Q: The target is a nucleotide-binding universal stress protein (UspA family) from Chitinophaga.

Target sequence: MKNILIPTDFSVRSLDMVKEAINNVQLHEPMNILLVHFFKMSDNMQELMMLSRRMKDYEHISEEYRNIISQLQKNYPARINNIRVECFYGSTVAVFKNFLFGNNISVIAYDEHYRFVKVNRNSIDPLNIIKKSGCTLLPLNTGSREENLRIKILRPAATA

Starting nanobody, numbered sequentially: QLQLVESGGGLVQPGGSLRLSCEASGFPVSKSNMGWYRQAPGKQRELVAYIASYGLTAYADSVKGRFTISRDNAKNTVYLQMNSLRPEDTAIYYCAKIDLDLLEPPNIYWGKGTPVTVSS

Predicted starting complex, target first:
């Protein structure tokens, strides 16, 4: 099975990248999706203590976010084998490459125009790390989909 | 069946060193997030050293520069090298496997612990 990394900010809108990825990746097998939020590692070891209290990270994940993930797995079993959500603690390309190898990531799917929302002061925008990763990249377009949807609503059906 | 077996604890004088070992079975440490916790009498269990599946390490401020976490993937073993030990390092030390999938309840798999006593 192919392992696909997709960046997330834990917002419902960021899950549109999952929908775009399943439409744009041609695979003979279901994919494993790893949703990743990027944090820099702090000199303050209180964030190490927060790993023992993973409840703070659960507080950032809404019920609606969880429900959408559950529905995606239920609705696309031929495309999605599983979805996992993790945090990556690191700010260097070298450490990120080790993360990719350790998780056997085949493709990183991302929308370079998506404006990530910070979860806290340690959140980092993943774009530069992703672009420098050397992994196979799949650009996604979630913003144009929203714009195209507005256009479709304003136009009458062609056959009507 | 997942198991974590700690060894290497004992009695040591202040300023001394110990190396704790954690042999894992049922899963590969090379693909796991691993940590060492400690619990002193009357205190909460605290994470003192962490090694991510991707090799990044982190330490609590109280042990930084004195403790080193490492792993030997061929032996499926995680180590904690403890140098310049102090009486406040006295605790039961626990090896842990830490699952970081945020969609699931917190899941930390504990060893049985190995006691460390630092006293003159």
């Amino acid at each position: 099975m192919k392992n696909i990394l997709i960046p997330t900010d834990f917002s419902v809108r960021s899950l549109d990248m999952v929908k775009e990825a399943i439409n744009n990746v041609q695979l003979h097998e279901p994919m494993n999706i790893l949703l990743v939020h990027f944090f820099k590692m702090s000199d303050n070891m209180q964030e190490l203590m927060m790993l023992s209290r993973r409840m703070k990270d659960y507080e950032h994940i809404s019920e609606e976010y969880r429900n959408i993930i559950s529905q995606l797995q239920k609705n696309y079993p031929a495309r999605i084998n599983n979805i996992r959500v993790e945090c990556f603690y690191g700010s260097t390309v070298a450490v990120f490459k080790n993360f990719l190898f350790g998780n056997n990531i085949s493709v990183i799917a991302y929308d370079e125009h998506y404006r990530f929302v910070k979860v806290n002061r340690n959140s980092i925008d993943p774009l530069n790390i992703i672009k420098k990763s050397g992994c196979t990249l799949l650009p996604l377009n979630t913003g144009s989909r929203e714009e195209n949807l507005r256009i479709k609503i304003l136009r009458p059906a062609a056959t009507a | 069946q997942l198991q974590l077996v700690e060894s290497g604890g004992g009695l040591v004088q202040p300023g001394g060193s110990l190396r704790l070992s954690c042999e894992a079975s049922g899963f590969p440490v090379s693909k796991s997030n691993m940590g060492w916790y400690r619990q002193a009498p009357g205190k909460q269990r605290e994470l003192v050293a962490y090694i991510a599946s991707y090799g990044l390490t982190a330490y609590a401020d109280s042990v930084k520069g004195r403790f080193t976490i490492s792993r030997d993937n061929a032996k499926n073993t995680v180590y904690l090298q403890m140098n310049s030990l102090r009486p406040e390092d006295t605790a039961i030390y626990y090896c842990a496997k830490i699952d970081l999938d945020l969609l699931e309840p917190p899941n930390i798999y504990w060893g049985k612990g190995t006691p460390v006593t630092v006293s003159s």

A: Every structure and binding outcome here is computed rather than measured.

Q: The first round is L103P. In the binder's CDR3, L103 rests against target I69 and V85, and its backbone hydrogen-bonds to target R66. Would this replacement leave predicted binding unaffected?

A: No, predicted binding drops sharply, and no reliable pose emerges. Proline probably constrains the loop while removing leucine's reach. The starting design remains the template, the design each replacement is made on.

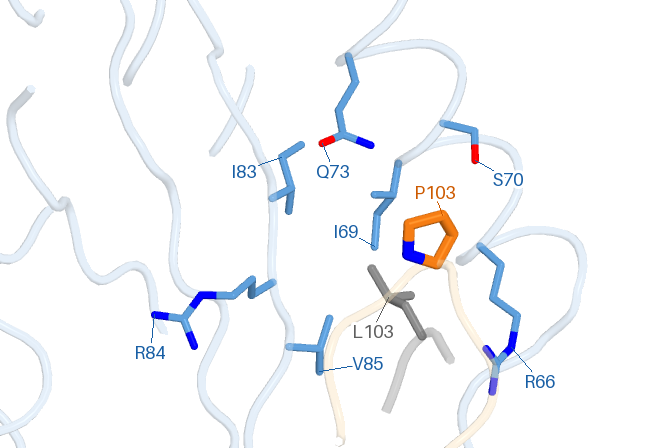
L103P near target R66, I69 and V85, with the old side chain gray, the new one orange and target residues blue. Here and below, any dashes link polar atoms that lie close in one sampled model; a bond that most other predictions lack is treated as absent in the text.

Q: Binder Y54, in CDR2, lies against target F88, V95, N98 and F99 and hydrogen-bonds to the backbone of target Y89. Tell me plainly whether Y54L helps or harms predicted binding.

A: It harms it badly, leaving the binder's placement uncertain. Leucine has neither the broad ring nor the hydroxyl, and either loss could matter.

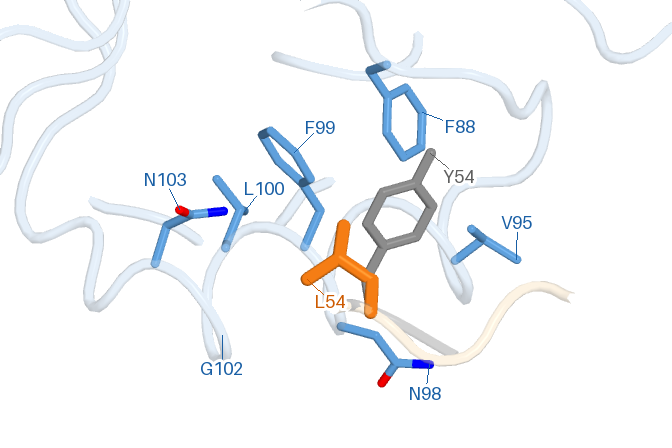
Y54L laid onto the template's pose, near target F88, V95, N98 and F99.

Q: Binder D101, in CDR3, contacts target R84 and hydrogen-bonds to the backbone of target V85. Assume D101T is introduced. Is binding predicted to drop?

A: Yes, it is predicted to drop, with no dependable pose. Threonine's hydroxyl may not reach the target strand as aspartate's side chain does.

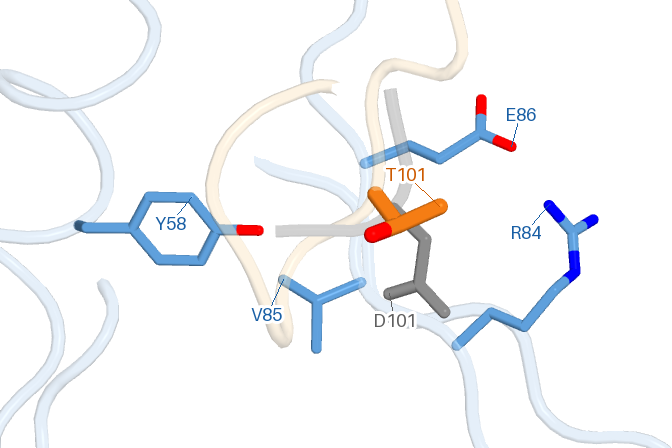
D101T laid onto the template's pose, near target R84, V85 and E86.

Q: Binder L102 nestles against target F10, D57, I61 and V85, with backbone hydrogen bonds to target R66 and V85. Is it true that L102F leaves predicted binding unaffected?

A: No, predicted binding falls, and the pose is unresolved. A rigid ring may fit poorly where leucine sits.

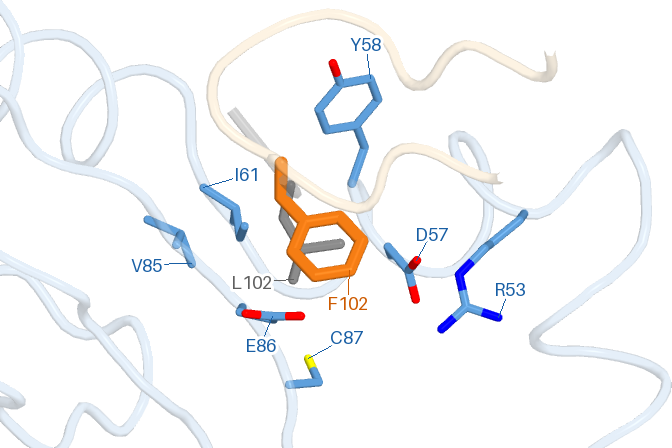
L102F near target D57, I61 and V85.

Q: Binder L100, also in CDR3, only grazes target L51, R54, V85 and E86. Does L100V help or harm predicted binding?

A: It helps, and V100 joins the template. The pose shifts and valine settles against target E86. Binder P105 and P106 gain contacts with target Y58 and L51, respectively, and binder Y37 hydrogen-bonds to the backbone of target M49, while binder L103 loses its bond to target R66. The shorter, beta-branched side chain may seat the loop better.

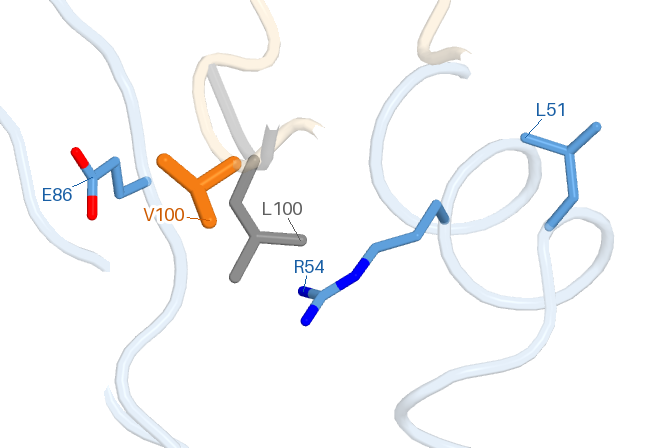
L100V near target L51, R54 and E86.

Q: Binder L102 now touches target D57, I61, V85 and E86, keeping both backbone bonds. Assume L102H is introduced. Is binding predicted to drop?

A: Yes, it is predicted to drop. Histidine adds a hydrogen bond to the backbone of target V85 and reaches target C87, but loses target I61 and R66. Binder V100 also leaves target E86. The extra bond apparently cannot make up for leucine's nonpolar fit.

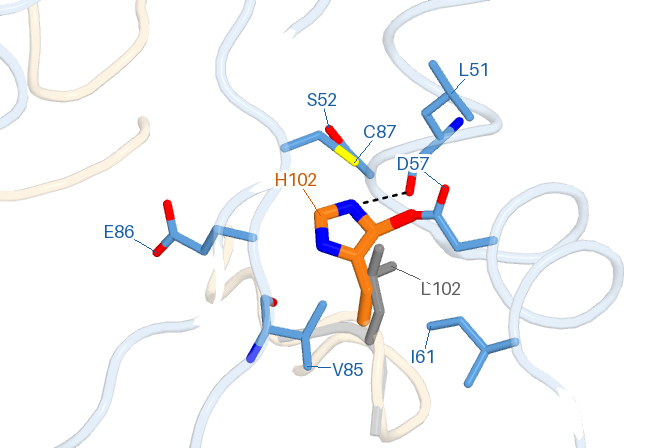
L102H near target D57, I61, V85 and C87.

Q: Is it true that L102Y, replacing that same leucine beside target I61 and V85, leaves predicted binding unaffected?

A: No, predicted binding weakens. In a shifted pose, tyrosine meets target M55, V85, E86 and C87 but gives up target D57, I61 and R66. As with the other rings, its shape seems ill suited here.

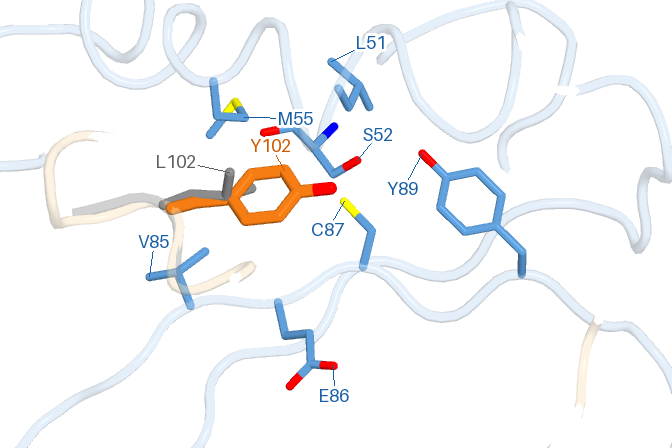
L102Y near target M55, V85, E86 and C87.

Q: L102T puts a small polar residue where leucine meets target I61 and V85. Tell me plainly whether it helps or harms predicted binding.

A: It harms it severely, and no trustworthy pose remains. Threonine is probably a poor match for those nonpolar neighbors.

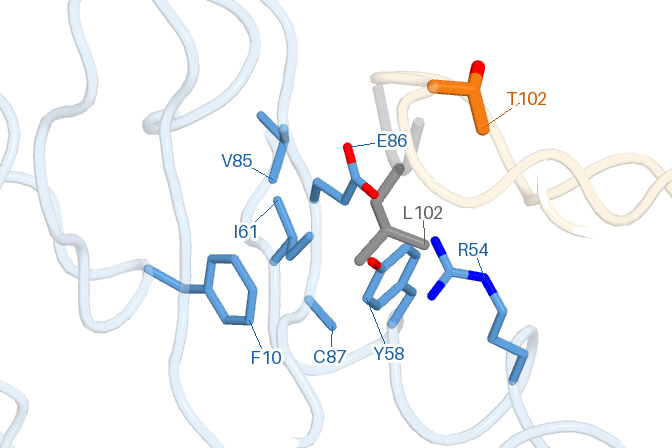
L102T near target F10, I61 and V85.

Q: Binder D99, in CDR3, only brushes target R54 in the template. Assume D99Y is introduced. Is binding predicted to drop?

A: No, it is predicted to stay level, so D99 stays. Tyrosine finds no lasting partner, although the pose shifts and contacts change elsewhere. This side chain appears to contribute little.

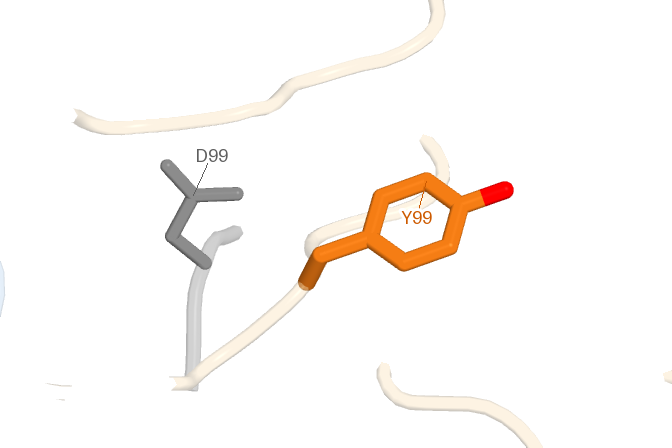
D99Y, with no target residue close enough to be drawn.

Q: Binder A58, in CDR2, touches target M45 and M49. Is it true that A58I leaves predicted binding unaffected?

A: Yes, essentially unaffected, and the template keeps alanine. Isoleucine holds both methionines and adds target L48, so there seems to be room for bulk but little reward for it.

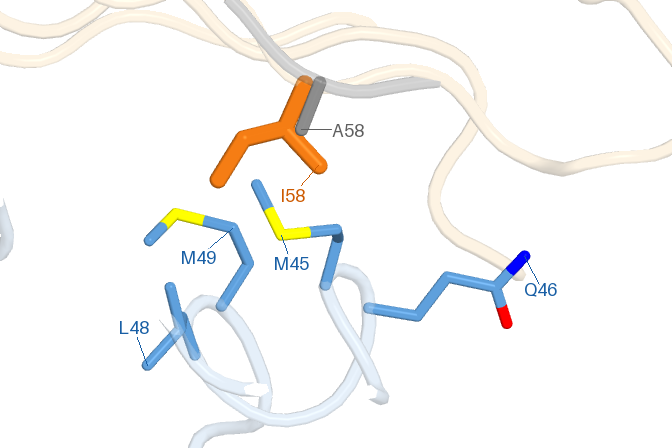
A58I near target M45, L48 and M49.

Q: Binder Y50, in CDR2, leans on target M49 and hydrogen-bonds to target R54. Does Y50L help or harm predicted binding?

A: Neither, really, and tyrosine stays. Leucine loses both interactions and merely skims target M50, suggesting that those contacts are dispensable.

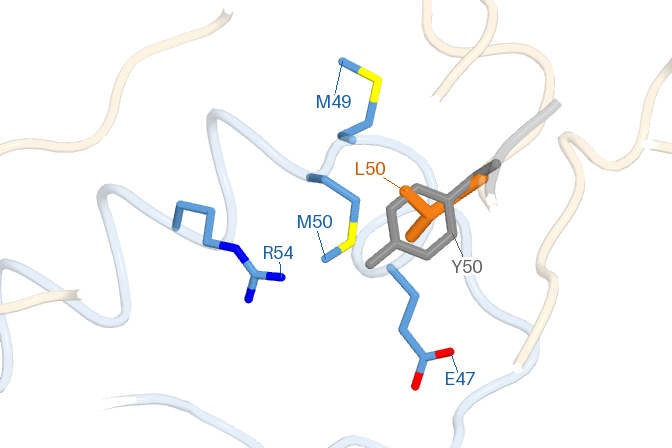
Y50L near target M49, M50 and R54.

Q: The backbone of binder Y59, in CDR2, hydrogen-bonds to target Q46. With Y59T, is binding predicted to drop?

A: No, it is predicted to hold steady, and the template is unchanged. Threonine has only glancing contact with target M45 and Q46, so the lost bond probably matters little.

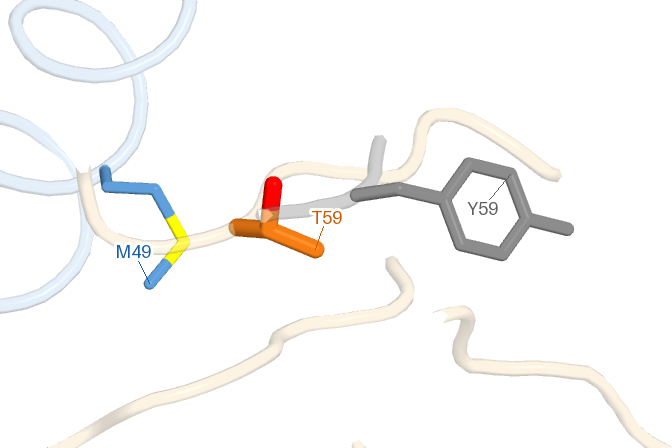
Y59T near target M49.

Q: L102G removes the binder side chain that touches target D57, I61, V85 and E86. Would that leave predicted binding unaffected?

A: No, predicted binding drops. The pose shifts, and glycine keeps the backbone bonds to target R66 and V85 but none of the packing, which suggests that the side chain itself matters. The contacts do not explain why glycine fares better than threonine.

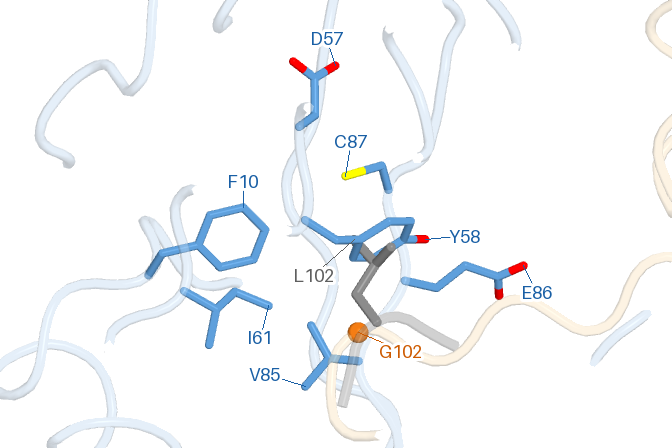
L102G near target D57, I61, V85 and E86.

Q: L102I swaps that leucine, against target I61 and V85, for its isomer. Tell me plainly whether it helps or harms predicted binding.

A: It harms it. In a shifted pose, isoleucine keeps those two partners and gains target F10, but loses target D57, E86 and R66. Since size and hydrophobicity hardly change, the position of the branch is the likely cause.

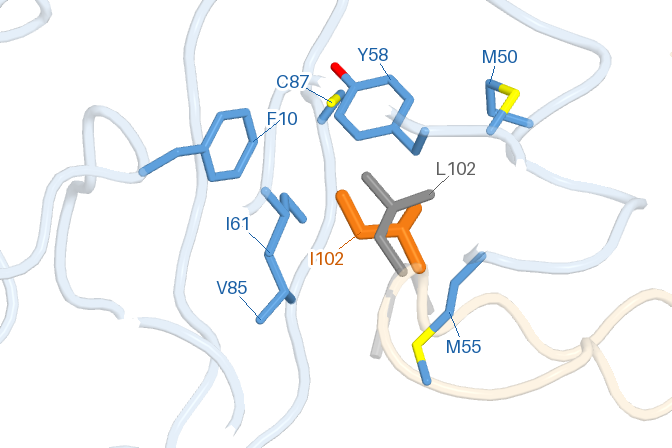
L102I near target F10, I61 and V85.

Q: Binder I98, in CDR3, makes only faint contact with target M49 and R54. Assume I98Y is introduced. Is binding predicted to drop?

A: No, it is predicted to stay level, and isoleucine is kept. Tyrosine just grazes target R54, so the position looks peripheral. Binder L103 regains its bond to target R66 without evident benefit.

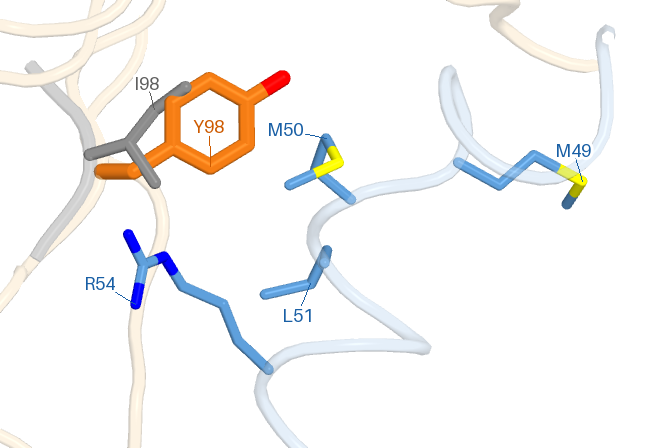
I98Y near target M49 and R54.

Q: Binder D101 still contacts target R84 and bonds to the backbone of target V85. Is it true that D101I leaves predicted binding unaffected?

A: No, predicted binding falls steeply, with no convincing pose. Isoleucine's side chain cannot form that hydrogen bond, and its beta branch, shared with threonine, may also fit badly.

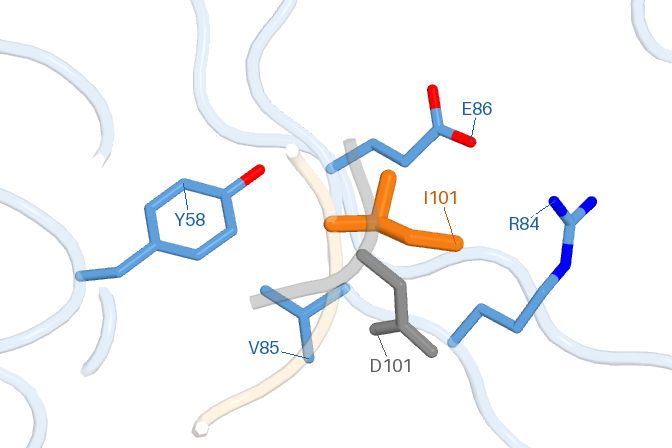
D101I near target R84, V85 and E86.

Q: Binder Y54 still lies against target F88, V95, N98 and F99, bonded to the backbone of target Y89. Does Y54F help or harm predicted binding?

A: It harms it greatly, and the binder cannot be placed with confidence. Only the hydroxyl is removed, so its hydrogen bond appears crucial, which also fits the leucine result.

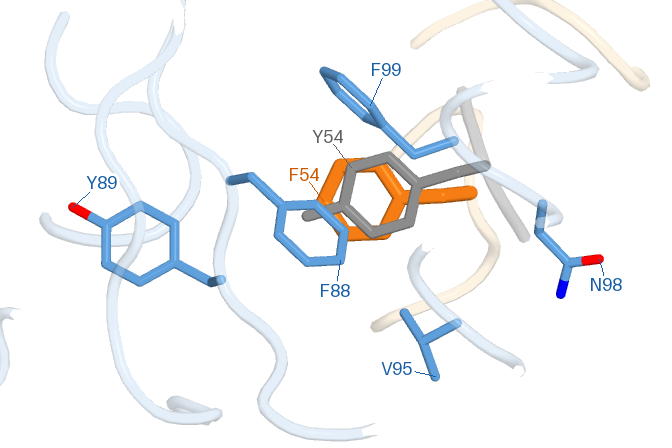
Y54F near target F88, Y89, V95, N98 and F99.

Q: Assume D101N replaces the binder aspartate that touches target R84 and bonds to target V85. Is binding predicted to drop?

A: No, it is predicted to rise, and N101 joins the template. Asparagine keeps both interactions as the pose shifts. Binder K31 gains target F101 and a hydrogen bond to target N104, and binder L56 meets target Y89, while binder Y37 and L47 lose target M49. Asparagine preserves aspartate's shape but is neutral and can donate a hydrogen bond, which may suit the strand's backbone better.

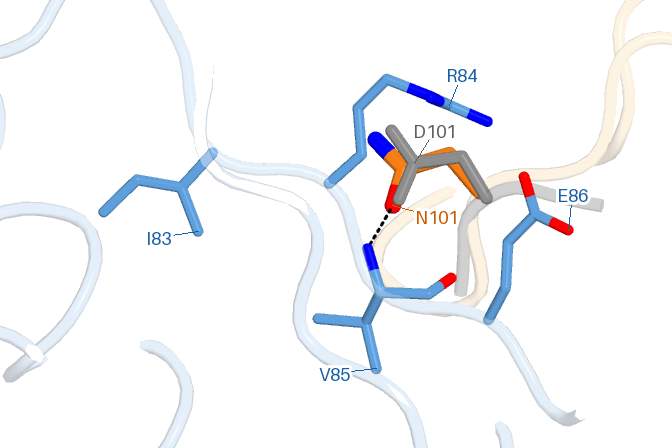
D101N near target R84, V85 and E86.

Q: Which design ranks best overall?

A: L100V+D101N, whose predicted binding is far better than the starting design's. Its modelled interface is moderately confident.

Its sequence: QLQLVESGGGLVQPGGSLRLSCEASGFPVSKSNMGWYRQAPGKQRELVAYIASYGLTAYADSVKGRFTISRDNAKNTVYLQMNSLRPEDTAIYYCAKIDVNLLEPPNIYWGKGTPVTVSS

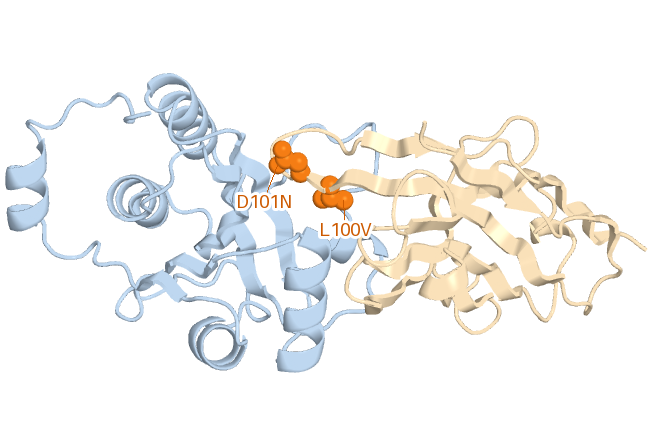
The whole final complex, target pale blue and binder pale orange, with the L100V+D101N side chains as orange spheres.

Q: What does this target want from a binder?

A: The predictions favor two anchors. One is CDR3 lying along the target strand from R84 to E86. There the binder does best with compact valine at 100, a neutral hydrogen-bonding asparagine at 101, leucine at 102 against target V85, and leucine at 103 against target I69 and V85. The other is binder Y54, with its ring among target F88, V95, N98 and F99 and its hydroxyl bonded to the backbone of target Y89.

In the binder, the predictions argue against losing the hydroxyl at 54, beta-branched residues at 101, rings, beta branches or glycine at 102, and proline at 103. Binder positions 50, 58, 59, 98 and 99 each tolerate the one replacement tried, with no predicted gain.